The surface covered by the binder was a mostly helical patch of the target, an ATP-binding protein from Actinomycetes. It mixed hydrophobic side chains with acidic, basic and small polar ones, and took in a little adjoining loop. The binder was a helical minibinder of 64 residues. All structures and outcomes here were computed rather than measured, so even the most believable effect on binding remains a prediction.

Target sequence: MADEHGRPETLGRPERSVEIRVAARLENLAVVRTLVAAVAAFEDLDFDVVADLRLAVDEACTALIRAAVPDSSLRLIVDPRDESVVITASTRCTDAAVVEPGSFSWHVLSSLTDEVKTFTDGDGPDAGQVHGITLTTRRASLLR

Starting binder sequence: MKKSSFSELIKDFYKFLEKMRETGDKDKAFKEFLENNPLISKEELRKLFHRFPYEIQKVYYELQ

Here is the predicted structure of the unmutated complex.
């Protein structure tokens, strides 16, 4: 006798992250803002968290776009986790550092988020390496 | 040292914006702002950045 299983939601748990790629141009920040707003709505994030993330993501993406090589793509990943939201932005840039500790941009990002990390793809050739910024903000849902 | 009021922080932030516009060097201009306001908190910085979104993220002046 075959028992009926529970609801089909038992299929492999989907990743909740969302990724987009847009041309690394300032006019495409409108698309970036729309993605952040959509994920914030799905995750029912607090208004203050959303306001901080919007401004932080704008600053991070602007810094990357200004350093981007011609015709590069901006990659944005929004990853809502159980206790935090992690956002990663990256593009192919010149050799210049994008956001160094102590820079103006670093202070903006650090005041608006709980953690700021930068990275480069270190295995690539010298010209046009990928630079990225990872922002982490804790959720305000600590009580059960 | 005396802790600046938020109104005083806003006045100093306008000086930072003017210096940034004049020199094109926002990192140096902001370092001076922080040196003039050593007791500024993260929350006060957060409030300043929310008050001036166009000046810090969408560059208002023309390209160099």
């Amino acid at each position: 006798m075959a028992d009926e299983h529970g609801r089909p939601e038992t299929l492999g748990r989907p990743e909740r992250s969302v990724e987009i790629r847009v041309a690394a141009r300032l006019e495409n920040l409108a698309v970036v803002r729309t993605l952040v707003a959509a994920v914030a709505a799905f995750e029912d994030l607090d208004f203050d968290v959303v306001a901080d993330l919007r401004l932080a993501v704008d600053e991070a993406c602007t810094a990357l776009i200004r350093a981007a090589v011609p015709d590069s793509s901006l990659r944005l990943i929004v990853d809502p986790r159980d206790e935090s939201v992690v956002i990663t932005a990256s593009t192919r840039c010149t050799d210049a550092a994008v956001v160094e500790p102590g820079s103006f941009s670093w202070h903006v990002l650090s005041s608006l988020t709980d953690e700021v990390k930068t990275f480069t793809d270190g295995d690539g050739p010298d010209a046009g390496q990928v630079h990225g910024i990872t922002l982490t903000t804790r959720r305000a849902s600590l009580l059960r | 040292m005396k802790k600046s009021s938020f109104s005083e922080l806003i006045k100093d932030f306008y000086k930072f914006l003017e210096k940034m516009r004049e020199t094109g060097d926002k990192d140096k201009a902001f370092k001076e702002f922080l040196e003039n306001n050593p007791l500024i908190s993260k929350e006060e910085l957060r409030k300043l950045f929310h008050r001036f979104p166009y000046e810090i993220q969408k560059v208002y002046y023309e390209l160099q």

Each mutant was made from the baseline, the best design up to that point, and was compared with it.

## Mutant F30D

The predicted effect of F30D on binding was strongly detrimental. In the starting design, Phe30 on the binder's second helix had rested against target Phe104 and His107. The mutant could not be placed on the target with confidence, so no new contacts could be read. Aspartate is short and charged, and it probably could neither replace the ring's broad surface nor tolerate burial beside Phe104. The starting design remained the baseline.

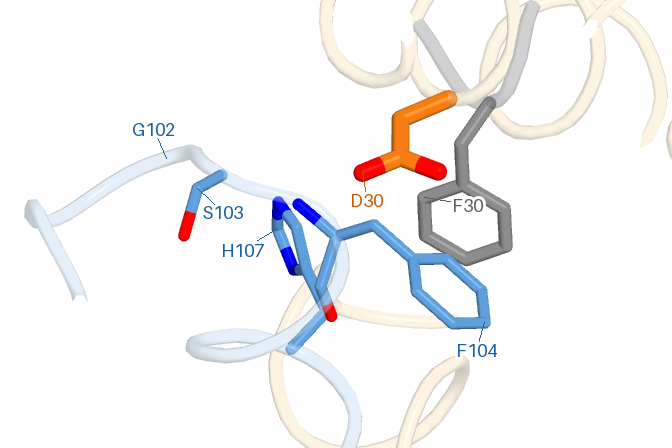
F30D laid onto the earlier design's pose near target Ser103, Phe104 and His107, with the old side chain gray, the new one orange and target residues blue. In every panel, a dashed line is a polar contact in that particular model; the text goes by what most predictions agree on, which may be fewer bonds.

## Mutant D27L

With D27L, predicted binding weakened sharply. Binder Asp27, also on the second helix, had lain against target Ser103 and formed a hydrogen bond to the backbone of Phe104. No reliable binding arrangement emerged for the mutant. Leucine is close to aspartate in size but has no side-chain hydrogen-bond acceptor, which suggested that the polar link mattered more than filling the space. The replacement was dropped.

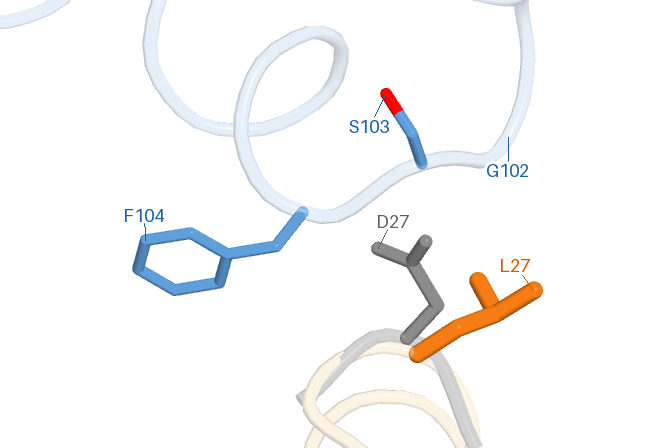
D27L beside target Gly102, Ser103 and Phe104.

## Mutant R46L

In the R46L mutant, modelled recognition of the target was far poorer. Arg46, on the binder's third helix, had leaned on target Asp52 and formed a salt bridge with it. With leucine there, the binder's position on the target became uncertain. The likely cost was leaving an acidic group at the interface without its positive partner. Arg46 stayed.

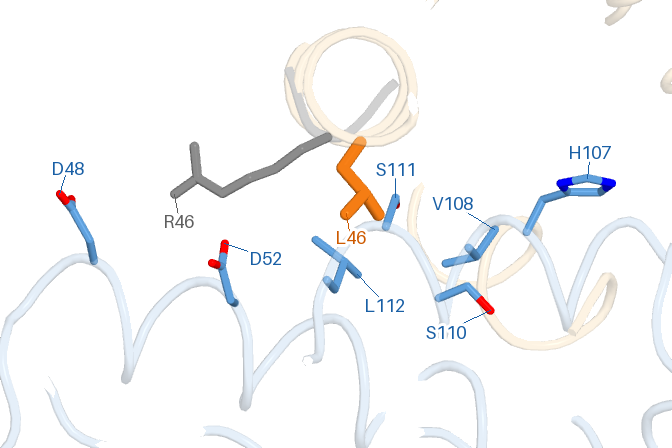
R46L laid onto the earlier design's pose, with target residues including Asp48, Asp52, Ser111 and Leu112.

## Mutant L45K

L45K yielded a binder predicted to hold the target more tightly. Leu45, on the binder's third helix, had only grazed target Ser111, whereas Lys45 made a hydrogen bond to target His107. Elsewhere, binder His50 lost its contact with target Leu112. A long, flexible side chain with a donor at its tip apparently suited this polar spot better than a hydrophobic one with little to touch. L45K became the baseline.

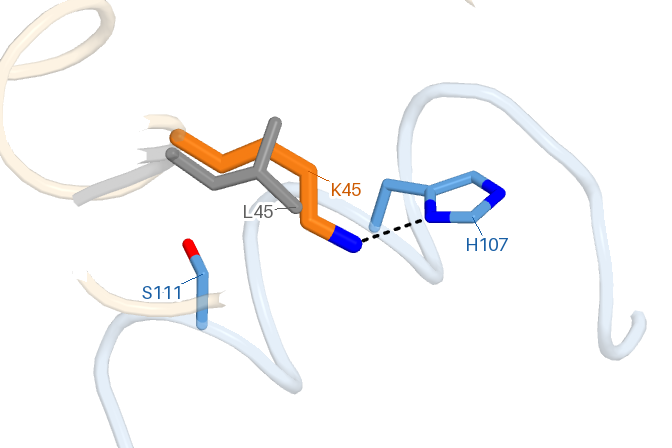
L45K next to target His107 and Ser111.

## Mutant H50K

The computed effect of H50K on binding was roughly neutral. Binder His50, on the third helix, had sat against target Ala51 and Leu55 and hydrogen-bonded to Asp52. Lys50 kept the nonpolar contacts, added Leu112, and formed salt bridges with target Asp48 and Asp52. Binder Arg46 also gained a salt bridge to Asp48 and a contact with Ser111. The extra ion pairs brought no clear benefit, perhaps because charged groups pay for pairing by shedding water. The baseline was unchanged.

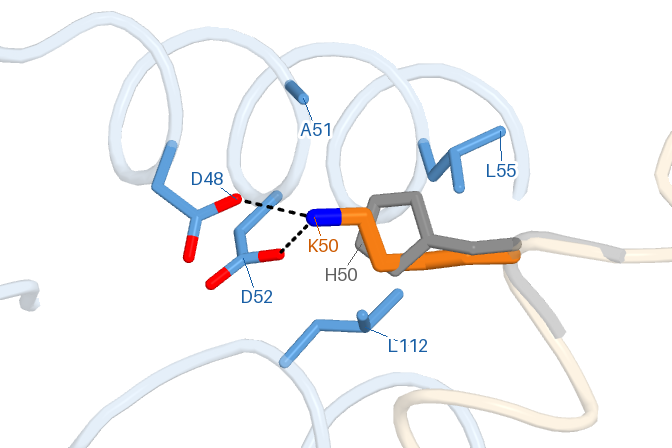
H50K among target Asp48, Ala51, Asp52, Leu55 and Leu112.

## Mutant E55D

With E55D, predicted binding held about steady. Binder Glu55, on the third helix, had no lasting contact with the target, and neither did the aspartate. Shortening a side chain away from the interface while keeping its charge seemed to matter little. The replacement was not carried forward.

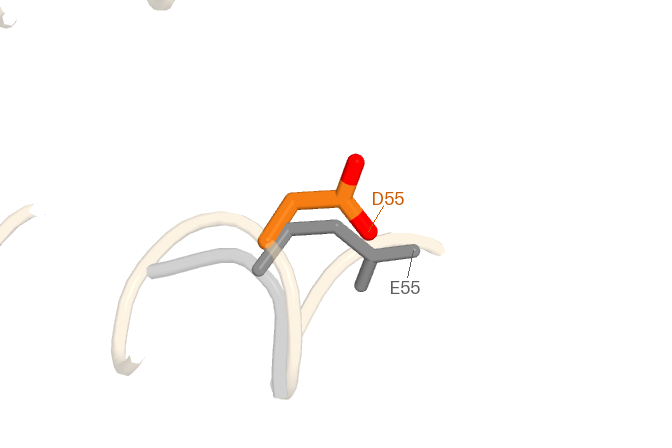
E55D, with no target residue near enough to be drawn.

## Mutant D27Y

In the D27Y mutant, predicted recognition of the target was much poorer. Binder Asp27's contact with target Ser103 and its bond to the Phe104 backbone gave way to a complex too uncertain to interpret. Tyrosine can hydrogen-bond, but its hydroxyl sits at the far end of a bulky ring. Together with D27L, this suggested that the site called for a compact acceptor close to the target's main chain. Asp27 was retained.

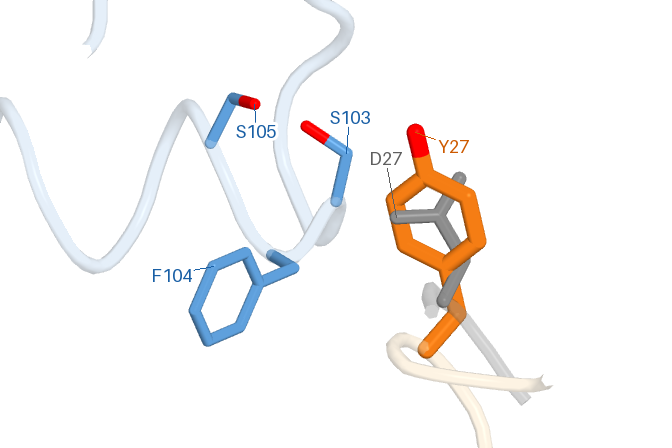
D27Y beside target Ser103, Phe104 and Ser105.

## Mutant K42R

Applied to the baseline, K42R gave a tighter binder in the prediction. Lys42, on the binder's third helix, had touched target Ser111 and hydrogen-bonded to the backbone of Thr113. Arg42 kept both interactions and added hydrogen bonds to the backbones of Ser110 and Ser111. A target helix ends here, and helix ends typically leave carbonyl oxygens exposed. Arginine's broad guanidinium group probably engaged them more fully than lysine's amine could. The baseline became L45K+K42R.

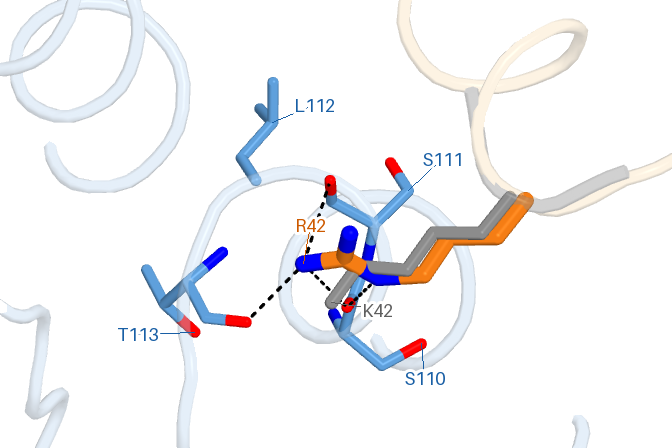
K42R alongside target Ser110, Ser111, Leu112 and Thr113.

## Mutant Q57R

The modelled effect of Q57R on binding was detrimental. Binder Gln57, on the third helix, had only brushed target Leu29, Arg33 and Thr62. Arg57 formed a salt bridge with target Asp58 but also brought its positive charge close to target Arg33. The backbone of binder Tyr60 gained a hydrogen bond to target Arg66, while bonds from binder Lys26 to target Ser105 and from binder Tyr61 to the target Leu26 backbone were lost. Repulsion and a disturbed fit may have outweighed the gains. Gln57 stayed.

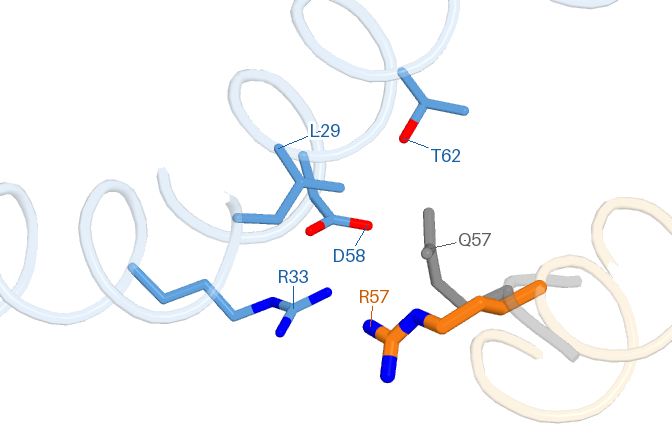
Q57R near target Leu29, Arg33, Asp58 and Thr62.

## Mutant M1P

With M1P, computed binding weakened. Neither methionine nor proline made a stable target contact from the loop at the binder's N-terminus. Farther along the binder, Lys26 lost its hydrogen bond to target Ser105 and moved away from the like-charged target Arg66. These indirect shifts offered no clear explanation, and the replacement was discarded.

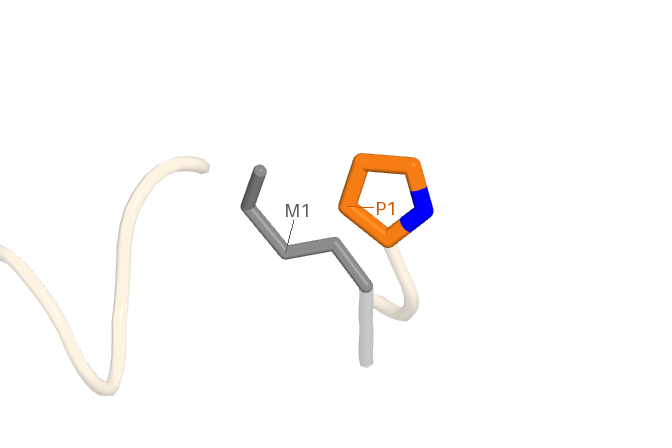
M1P, with no target residue within drawing range.

## Mutant N36K

In the N36K mutant, recognition of the target was predicted to be poorer. Binder Asn36, on the second helix, had no persistent contact with the target, and the lysine made none either. The contacts therefore did not account for the decline. The baseline kept Asn36.

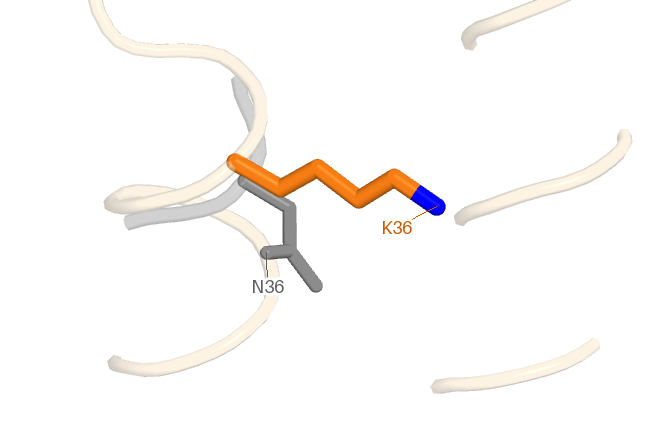
N36K, with no target residue close enough to appear.

## Mutant Y61R

Y61R yielded a binder whose predicted affinity was about equal to the baseline's. Tyr61, late in the binder's third helix, had rested on target Leu26 and hydrogen-bonded to its backbone. Arg61 met that leucine only lightly, while binder His50 gained a contact with target Asp52. The tyrosine's interactions appeared dispensable, though the gain elsewhere may have offset some loss. The replacement was not adopted.

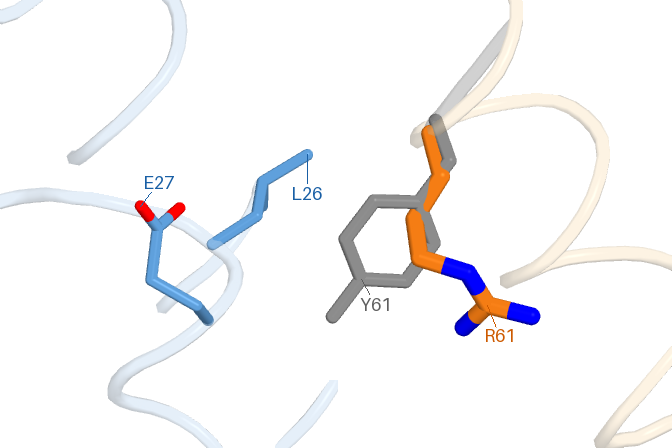
Y61R beside target Leu26 and Glu27.

## Mutant K26A

The predicted effect of K26A on binding was close to neutral. Lys26, on the binder's second helix, had touched target Phe104 and hydrogen-bonded to Ser105, but it also lay near the positive target Arg66. Ala26 kept only the Phe104 contact. Losing the bond and relieving the repulsion may have cancelled out, or neither may have counted for much. Lys26 remained in the baseline.

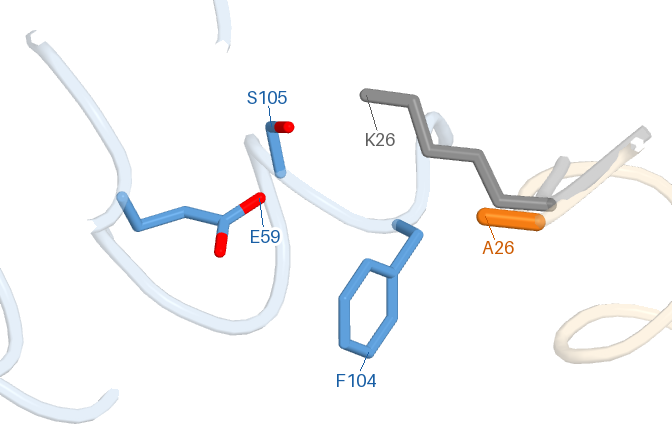
K26A near target Glu59, Phe104 and Ser105.

## Mutant K58E

With K58E, modelled binding weakened. Position 58 on the binder's third helix had no sustained target contact before or after, although binder His50 regained its contact with target Leu112. The contacts did not explain the result. Reversing the charge might have affected the binder's own helix or its long-range attraction to acidic parts of the target. The replacement was dropped.

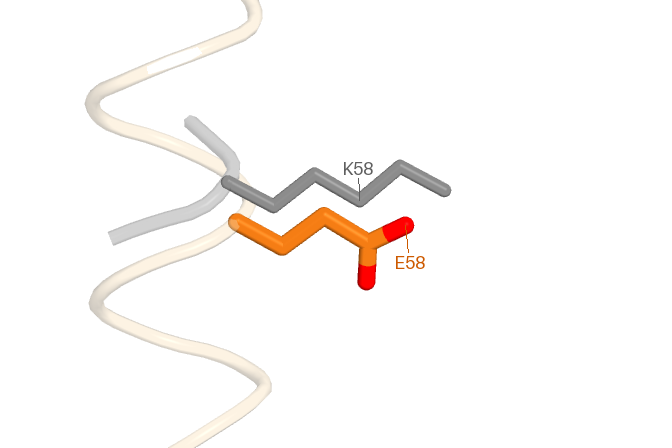
K58E, with no target residue near enough to show.

## Mutant F30W

In the F30W mutant, computed recognition of the target was poorer. Trp30 lay against target Phe104 and His107 just as binder Phe30 had, and binder Lys26 gained a salt bridge with target Glu59. The decline was milder than with F30D, consistent with a need for a ring here, but the larger indole probably fitted the space less well than a phenyl group. Phe30 was retained.

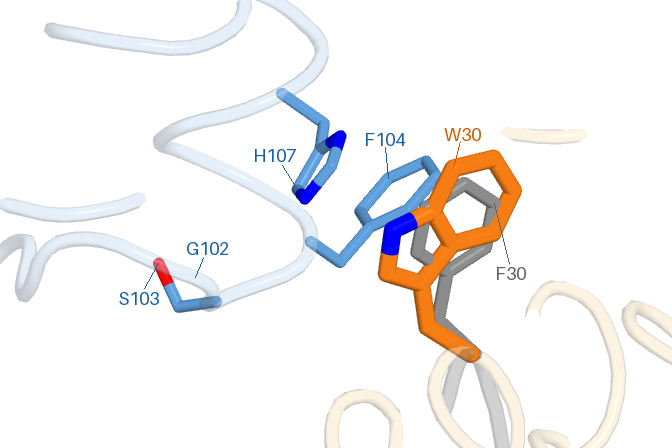
F30W with target Gly102, Ser103, Phe104 and His107.

## Mutant Q57N

Applied to the baseline, Q57N gave a binder expected to hold the target more loosely. In place of binder Gln57's glancing contacts, Asn57 hydrogen-bonded to target Thr62 and the backbone of Asp58. Binder Arg42 gained a salt bridge with target Asp114, and binder His50 touched Leu112. However, hydrogen bonds were lost from binder Lys26 to Ser105, from Arg42 to the Ser111 backbone, and from Lys45 to His107. As with Q57R, firmer local interactions came with losses elsewhere, suggesting that both replacements pulled the binder into a less suitable fit. Gln57 stayed.

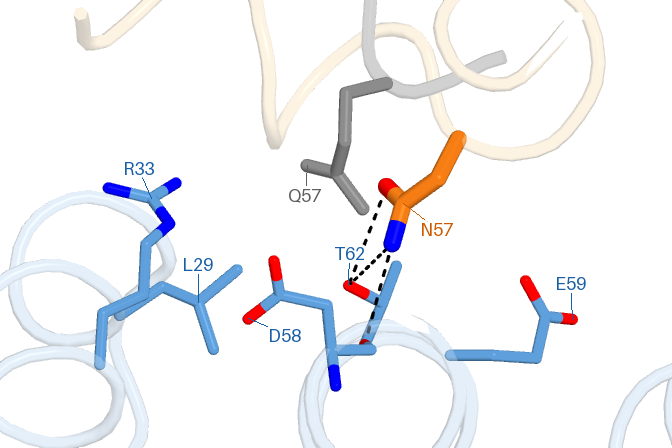
Q57N among target Leu29, Arg33, Asp58, Glu59 and Thr62.

## What the predictions favored

The best design overall was L45K+K42R. It had a confidently modelled interface and was predicted to bind far better than the starting design.

Final binder sequence: MKKSSFSELIKDFYKFLEKMRETGDKDKAFKEFLENNPLISREEKRKLFHRFPYEIQKVYYELQ

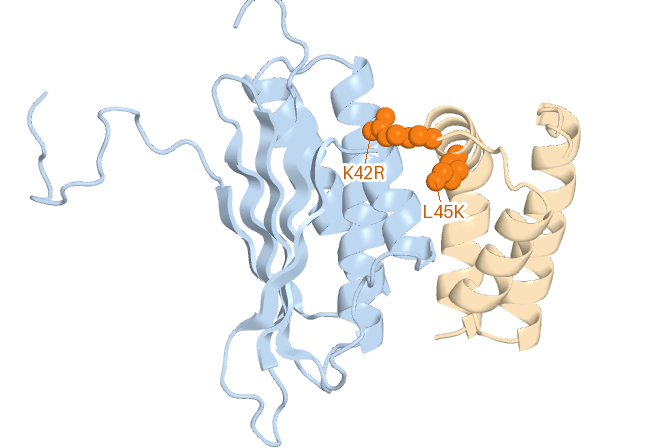
The whole final complex, with the target pale blue, the binder pale orange and the side chains that differ from the start as orange spheres.

The modelled interface centered on target Phe104 and His107. Binder Phe16, Phe30, Phe49 and Ile56 gathered around the former, and Phe30, Leu34 and Phe49 met the latter. Of these, only position 30 was varied, and it favored phenylalanine over a small acid or a larger ring.

Around that core, the predictions favored well-placed polar side chains on the binder: aspartate at 27 for the target's Phe104 backbone, arginine at 46 for Asp52, lysine at 45 for His107, and arginine at 42 for the backbone of Ser110, Ser111 and Thr113. Binder positions 26, 50, 55 and 61 tolerated the replacements tried.

The predictions argued against hydrophobic replacements at binder positions 27 and 46, and against trading Gln57 for arginine or asparagine, whose new bonds came at the expense of others. They also cautioned against assuming that residues away from the target were free to change, since M1P, N36K and K58E each lowered predicted binding.